An arginine on one of the strands of the DUF5615 domain-containing protein from Nitrospira stood out at the site studied here, because two separate helices of the starting binder reached it. Its flat, positively charged tip offered salt bridges and hydrogen bonds, and its carbon stem offered a surface for nonpolar contact. Nothing was tested at the bench: the structures and all effects on binding were a model's predictions.

Target sequence: MKFLLDVCCSSHSLRRLLVECGHDVRLVSETDPRASDETVLAMAHEEGRVVITEDKDFGELIAVQRRPHSGIIRFLELSVSEQVTAMQEVLSHYRSELELRAVMVVTRGRIRVRPRT

Starting sequence of the 77-residue minibinder: SKEEISRLIDRLEEVLREYKEGKISDEEALKEFEKVFEKVFEENPELKKRYEEFKEENEGNVEVIYDFLWFKLNDLL

Structure prediction before any mutation:
């Protein structure tokens, strides 16, 4: 799959996991580290990339402004090692939801998937 | 607390499930959502105002309003 890692989620460990699993990874930090959430979302959708982020403002863009997207994973208060572990679980057990471009909110011990309507 | 918010999200998801299964009406679903948010709205009158405006703009569409509320609760985690 294709991913875009927001600046807050561009750790070496998370990038390495995704690349070693055969995924195509882009980093916002290497393109435009000051990009707004709107710009990040547009960049990702243009290339069919799932956004990986810690930011909450994507809900406003998606639910209220109804902007197009190609999937979003939001990590909440997870360490880098916890993000890597959670991402392994997503890729192993939530692959079909990712392929449907779901929005996911990931906390310690819980993955919440936005229902598609 | 985060545990409290998590329980509110679980309840919100349960209400939508009951609605989609045909067990409750549109009005009953919206009423249950508003019960979930009772304390949150009391503590955030501006969010209550935004909710009422969004509900009116979307003609009380249960799934659209659920989506708004789901993101708002997850933002509080």
């Amino acid at each position: 799959m294709k991913f875009l890692l927001d600046v807050c989620c561009s750790s070496h460990s998370l990038r390495r996991l995704l690349v070693e699993c055969g995924h195509d990874v882009r980093l916002v930090s290497e393109t435009d580290p000051r990009a707004s959430d709107e710009t990040v979302l547009a960049m990702a959708h243009e290339e069919g990339r799932v956004v990986i982020t810690e930011d909450k403002d994507f809900g406003e863009l998606i639910a209220v402004q109804r902007r197009p997207h190609s999937g979003i994973i939001r990590f909440l208060e997870l360490s880098v090692s916890e993000q890597v572990t959670a991402m392994q679980e997503v890729l192993s057990h939530y692959r079909s939801e990712l392929e449907l471009r779901a929005v996911m909110v990931v906390t310690r011990g819980r993955i919440r998937v936005r229902p598609r309507t | 607390s985060k545990e409290e918010i998590s329980r509110l999200i679980d309840r919100l998801e349960e209400v939508l499930r009951e609605y989609k299964e045909g067990k409750i009406s549109d009005e009953e679903a919206l009423k249950e959502f508003e019960k979930v948010f009772e304390k949150v709205f009391e503590e955030n009158p501006e969010l209550k105002k935004r909710y009422e405006e969004f509900k009116e703009e979307n003609e009380g569409n249960v799934e659209v309003i659920y989506d708004f509320l789901w993101f708002k609760l997850n933002d509080l985690l």

That arginine was the target's R112. It lay among strands that also carried R74, V103, V105, R110 and R114, near a helical stretch presenting K56, G59, E60, A63 and V64. Helices 1 and 4 of the binder made most of the contacts, with some help from helix 3. Every mutation below was in the binder, and each variant was made from and compared with the parent sequence, meaning the best design up to that point.

The first variant combined S6→N in helix 1 with D75→N in helix 4, and it ranked better than the start. N6 kept the serine's hydrogen bonds to the target's R112, including the backbone one, and also touched R110. N75 still lay against the target's K56, but met R74 through a hydrogen bond instead of a salt bridge. Elsewhere, the binder's N58 lost its hydrogen bond to the target's R66. Neither mutation could be credited alone, and both were carried forward.

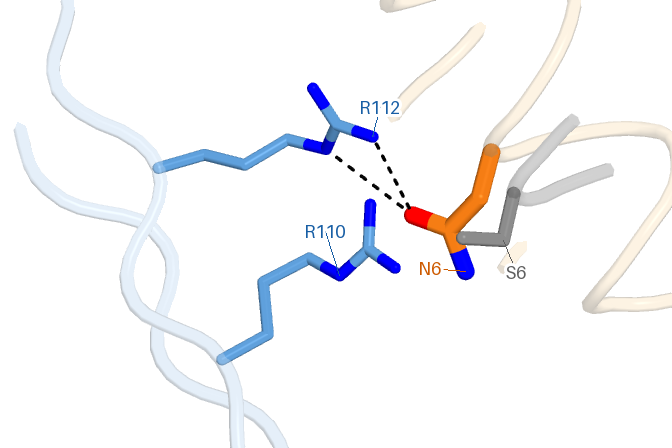
S6→N beside the target's R110 and R112, with the old side chain in gray, the new one in orange and target residues in blue. Here and below, any dashes link polar atoms that lie close in one sampled model; the text follows the consensus of the predictions, so the two can differ.

F71→V, in helix 4, was predicted to strengthen binding. The phenylalanine had reached the target's G59, I62, A63 and V103, whereas the valine touched only G59 and A63. Meanwhile the binder's W70 gained contact with V103, and the binder's V64 met the target's R66. A smaller side chain may have let helix 4 settle more comfortably, so that its neighbours made up for the lost surface. V71 joined the parent sequence.

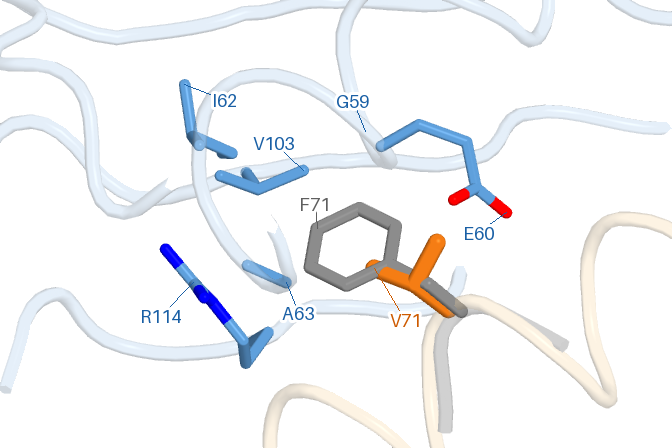
F71→V with the target's G59, E60, I62, A63, V103 and R114.

Placing two tryptophans in helix 1, I9→W and E13→W, gave a large predicted loss, and the variant was discarded. I9 had rested against the target's R112, and E13 had formed a salt bridge with it. The model could not place the mutated binder reliably, so there were no new contacts to interpret. Crowding and the missing charge were both plausible causes.

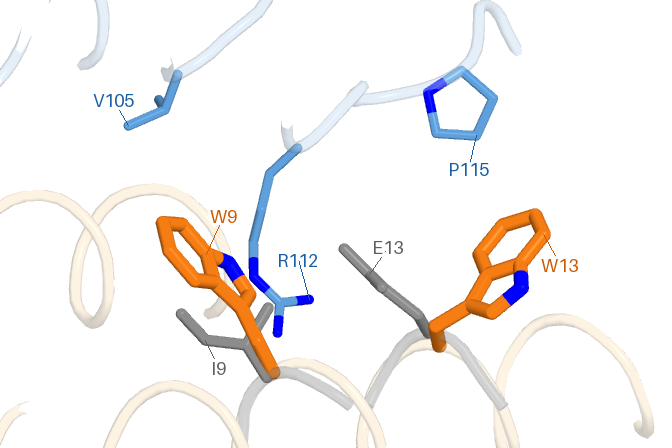
I9→W and E13→W with the target's V105, R112 and P115.

With D67→A in helix 4, the design ranked better. The aspartate had formed salt bridges with the target's R66 and R114 and a hydrogen bond with T117, while alanine simply sat against R114. The binder's N58 regained its hydrogen bond to R66 and V71 reached the target's E60, although D10 lost its salt bridge to R110. Burying a charge means stripping away its water, and these ion pairs may not have repaid that cost. A67 was kept.

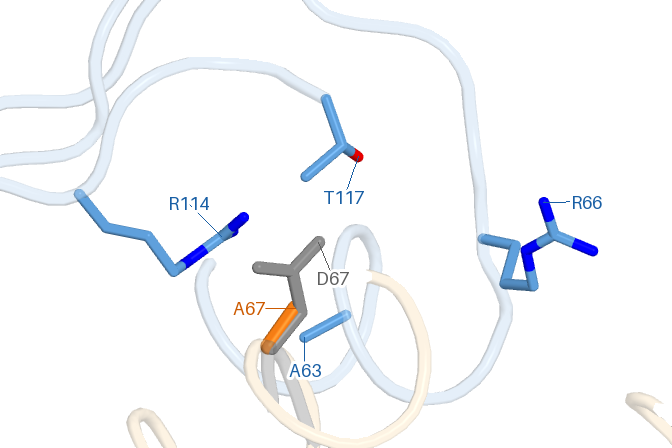
D67→A with the target's A63, R66, R114 and T117.

The combination of I9→L, V71→T and N74→I produced a predicted gain. L9 leaned on the target's R112 as isoleucine had, and T71 touched G59, E60 and A63 just as the similarly shaped valine had. I74, in helix 4, kept the contact with the target's V105 and added R112, a sensible setting for a nonpolar side chain. The binder's D10 recovered its salt bridge to R110, while N6 lost touch with R110 and W70 with the target's V113. The contribution of each mutation remained unknown, and all three entered the parent sequence.

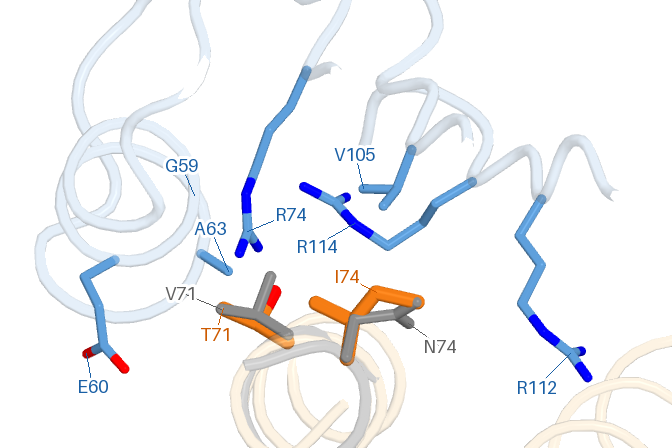
V71→T and N74→I with the target's G59, E60, A63, R74, V105, R112 and R114.

V64→E together with A67→F, both in helix 4, was predicted to weaken binding. E64 turned a nonpolar contact with the target's R66 into a salt bridge, and F67 spread beyond R114 to I62, A63 and V103. The binder's E13 also gained a salt bridge to R110. However, T71 came away from the target's E60, and I74 from R112. The ring may have propped the helix off the surface, though the glutamate could also have been responsible. Neither was retained.

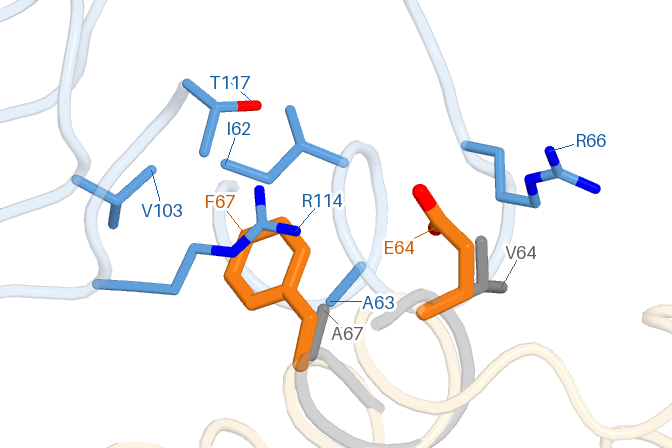
A67→F and V64→E with the target's I62, A63, R66, V103, R114 and T117.

E13→Q left the ranking essentially unchanged. The salt bridge to the target's R112 became a hydrogen bond, and the binder's N6 touched R110 again. A neutral polar group of the same reach apparently served about as well as the charge. The parent sequence kept E13.

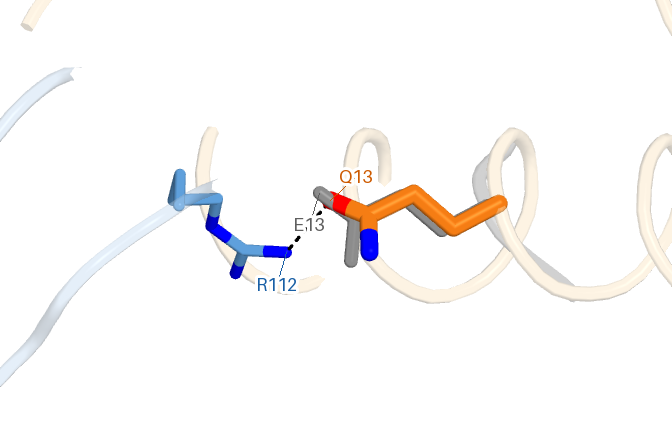
E13→Q beside the target's R112.

A variant carrying E13→N and A67→L ranked far worse and was set aside. The shorter N13 left the target's R112 and touched P115, while L67 contacted R114 and T117. The binder's W70 lost both V105 and R112, and the binder's K20, E63 and Y66 picked up contacts along the target's tail, from P115 to T117. This pattern suggested that the binder had shifted toward the tail, which either mutation might have caused.

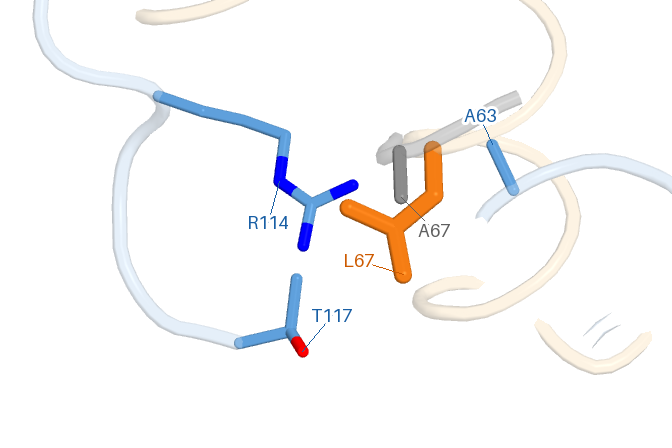
A67→L with the target's A63, R114 and T117.

For N58→Q, in helix 3, predicted binding stayed about level. The asparagine had hydrogen-bonded to the target's R66, and the longer glutamine only grazed it. That bond therefore seemed to contribute little. N58 remained in place.

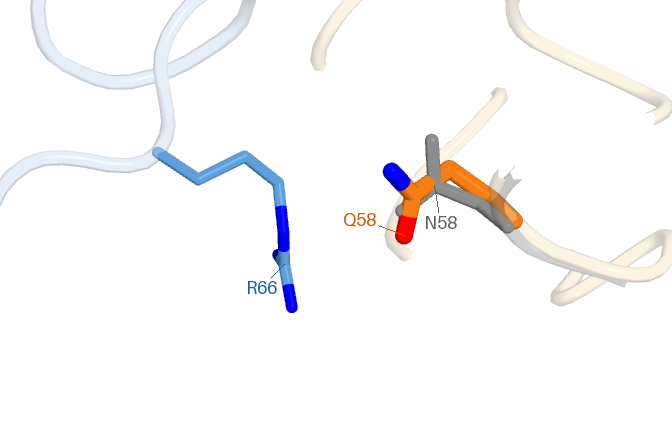
N58→Q beside the target's R66.

Pairing L9→Y with L77→Y, at the binder's C-terminus, was predicted to weaken binding greatly. Y9 still lay on the target's R112, and Y77 settled against L76 and T107, where leucine had only brushed L76. The binder's W70 and I74 gained the target's V113 and L76, respectively. Against that, N6 lost a hydrogen bond to R112, I74 lost its contact there, and N75 no longer bonded to R74. The added bulk seemed to disturb the existing fit, and both tyrosines were dropped.

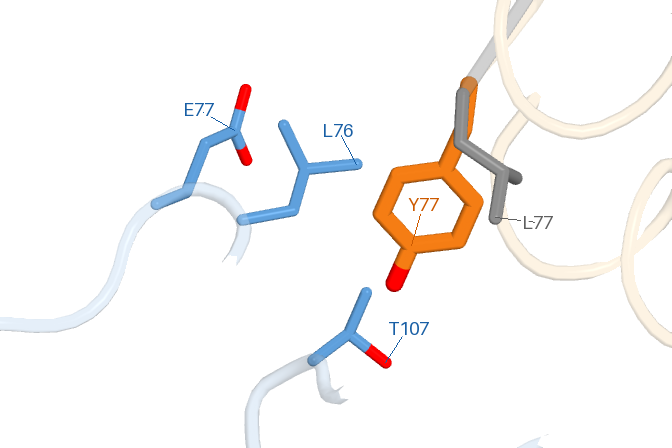
L77→Y with the target's L76, E77 and T107.

A67→R on its own brought a predicted loss. The new arginine touched the target's R114, as alanine had, but placed one positive charge close to another. Repulsion was a likely contributor. Since alanine had also outranked the oppositely charged aspartate, a small neutral residue appeared to suit the spot best, and A67 stayed.

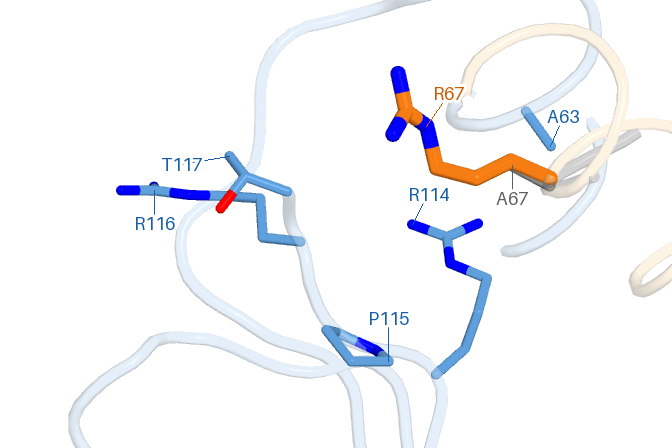
A67→R with the target's A63, R114, P115, R116 and T117.

The ranking hardly moved with E63→M in helix 4. The glutamate had made only glancing contact with the target's T117, whereas methionine rested on P115. The binder's N75 also gained a hydrogen bond to the backbone of the target's K56. These additions brought no clear benefit, perhaps because the tail lay at the exposed rim of the site, and the mutation was not adopted.

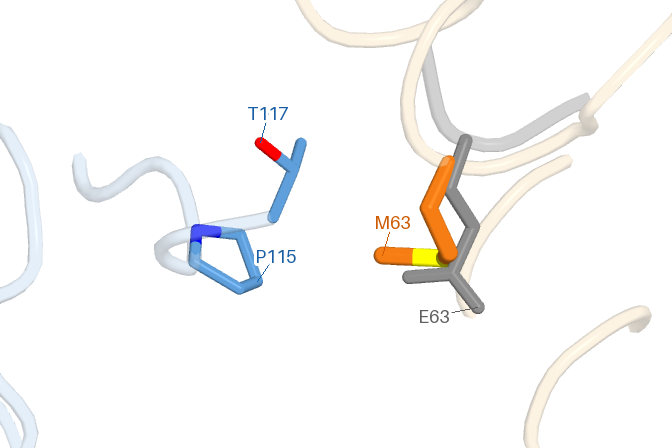
E63→M with the target's P115 and T117.

N6→F, E13→I and N75→Q together ranked far below the parent sequence. F6 touched the target's T107 and R112 without the asparagine's hydrogen bonds, and I13 replaced the salt bridge to R112 with nonpolar contact. Q75 left K56 and R74 to hydrogen-bond with the target's E60. The binder's W70 traded V103 for V113, while T71 lost E60 and I74 lost R112. Removing polar partners from R112 was a plausible cost, but the three effects could not be separated. None was carried forward.

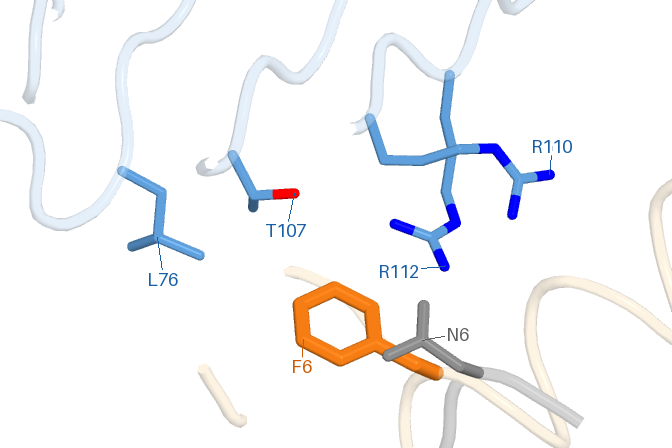
N6→F with the target's L76, T107, R110 and R112.

W70→Q was predicted to weaken binding. From helix 4, the tryptophan had spanned the target's V103, V105, R112 and R114. Glutamine touched and hydrogen-bonded to R114 but gave up the rest, and the binder's I74 also lost R112. A broad aromatic ring can cover valines and arginine stems at once, which a slim amide probably could not replace. W70 was retained.

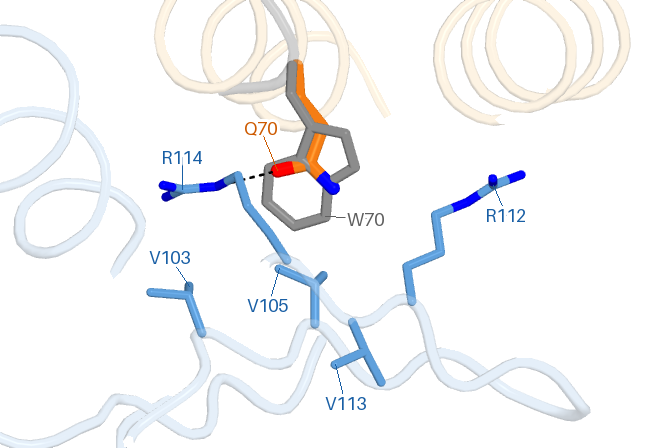
W70→Q with the target's V103, V105, R112, V113 and R114.

Introducing N6→Y along with Y66→D, in helix 4, made the design rank worse. Y6 preserved only the backbone hydrogen bond to the target's R112, and D66 exchanged the tyrosine's contact with R114 for a salt bridge. The binder's E63 and N75 gained backbone hydrogen bonds with R114 and K56, respectively, but T71 lost E60 and I74 lost R112. The new polar links apparently did not offset the lost contacts, and the parent sequence stood.

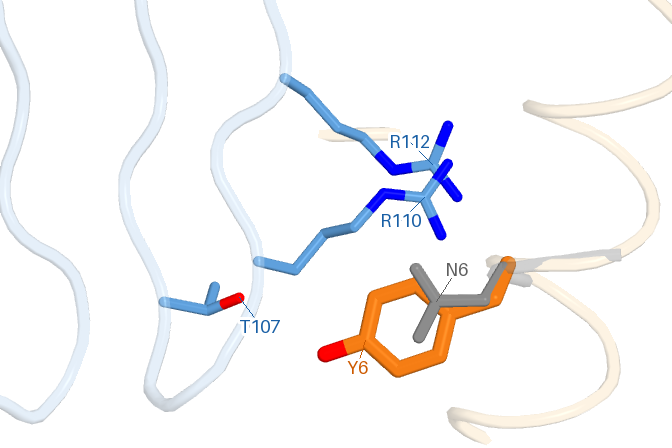
N6→Y with the target's T107, R110 and R112.

A predicted loss followed N75→T. Threonine stayed against the target's K56 but made no hydrogen bond to R74, probably because it lacked the reach. The binder's E63 gained the target's T117, while T71 and I74 again parted from E60 and R112. This single mutation pointed to the value of asparagine here, and N75 was kept.

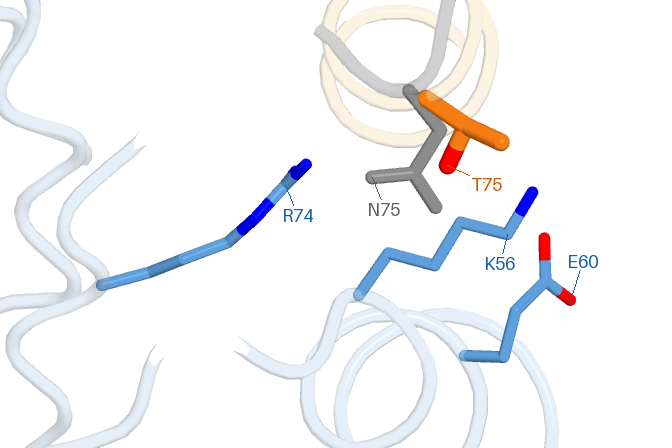
N75→T with the target's K56, E60 and R74.

L9→F combined with N75→R was predicted to weaken binding sharply. F9 remained on the target's R112, but R75 gave up the hydrogen bond to R74 and brought its positive charge near the target's K56. The binder's N6 lost its backbone hydrogen bond to R112 and I74 lost contact with it, though W70 gained V113. Repulsion, crowding or both could have accounted for the result. The variant was discarded.

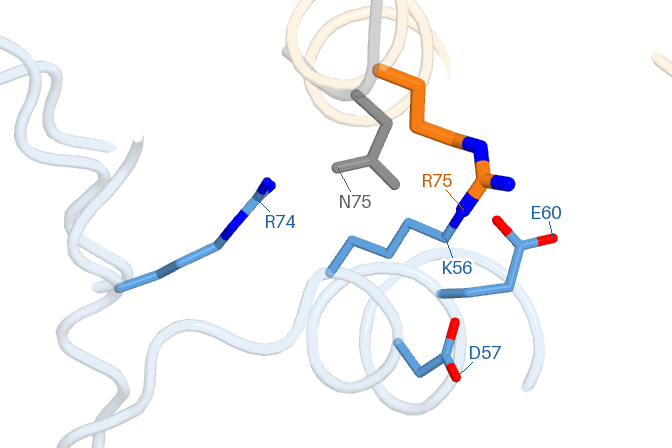
N75→R with the target's K56, D57, E60 and R74.

The best design overall was the one that added I9→L, V71→T and N74→I. It differed from the start by S6→N, I9→L, D67→A, F71→T, N74→I and D75→N, ranked far better, and had a confidently predicted interface.

Final sequence: SKEEINRLLDRLEEVLREYKEGKISDEEALKEFEKVFEKVFEENPELKKRYEEFKEENEGNVEVIYAFLWTKLINLL

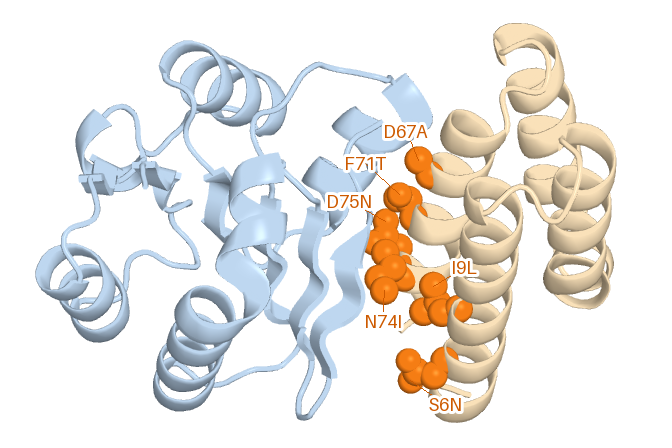
The whole final complex, with the target in pale blue, the binder in pale orange and the side chains that differ from the start as orange spheres.

The predictions favored a binder that surrounded the target's R112 with both polar and nonpolar partners. From helix 1, N6 supplied hydrogen bonds, D10 formed salt bridges with R110 and R112, L9 gave aliphatic contact, and position 13 accepted glutamate or glutamine. From helix 4, the large aromatic W70 covered V103, V105, R112 and R114, with the nonpolar I74 beside it. Small side chains were favored at 67, facing R114, and at 71, facing G59 and A63, while asparagine at 75 reached R74. The binder's K2 and K72 paired with the target's E77 and E60, and F54 and F68 lay against the target's V64, although these were never varied. Positions 58 and 63 tolerated the changes tried.

The predictions argued against shrinking W70 to glutamine, shortening N75 to threonine, or putting a charge at 67. Aromatic rings at 6 or 9, bulky nonpolar residues at 67 and arginine at 75 also appeared only in variants that ranked worse, though always alongside other mutations. Despite the site's many arginines, extra salt bridges were no dependable route to a predicted gain, and a close fit around R112 seemed to matter more.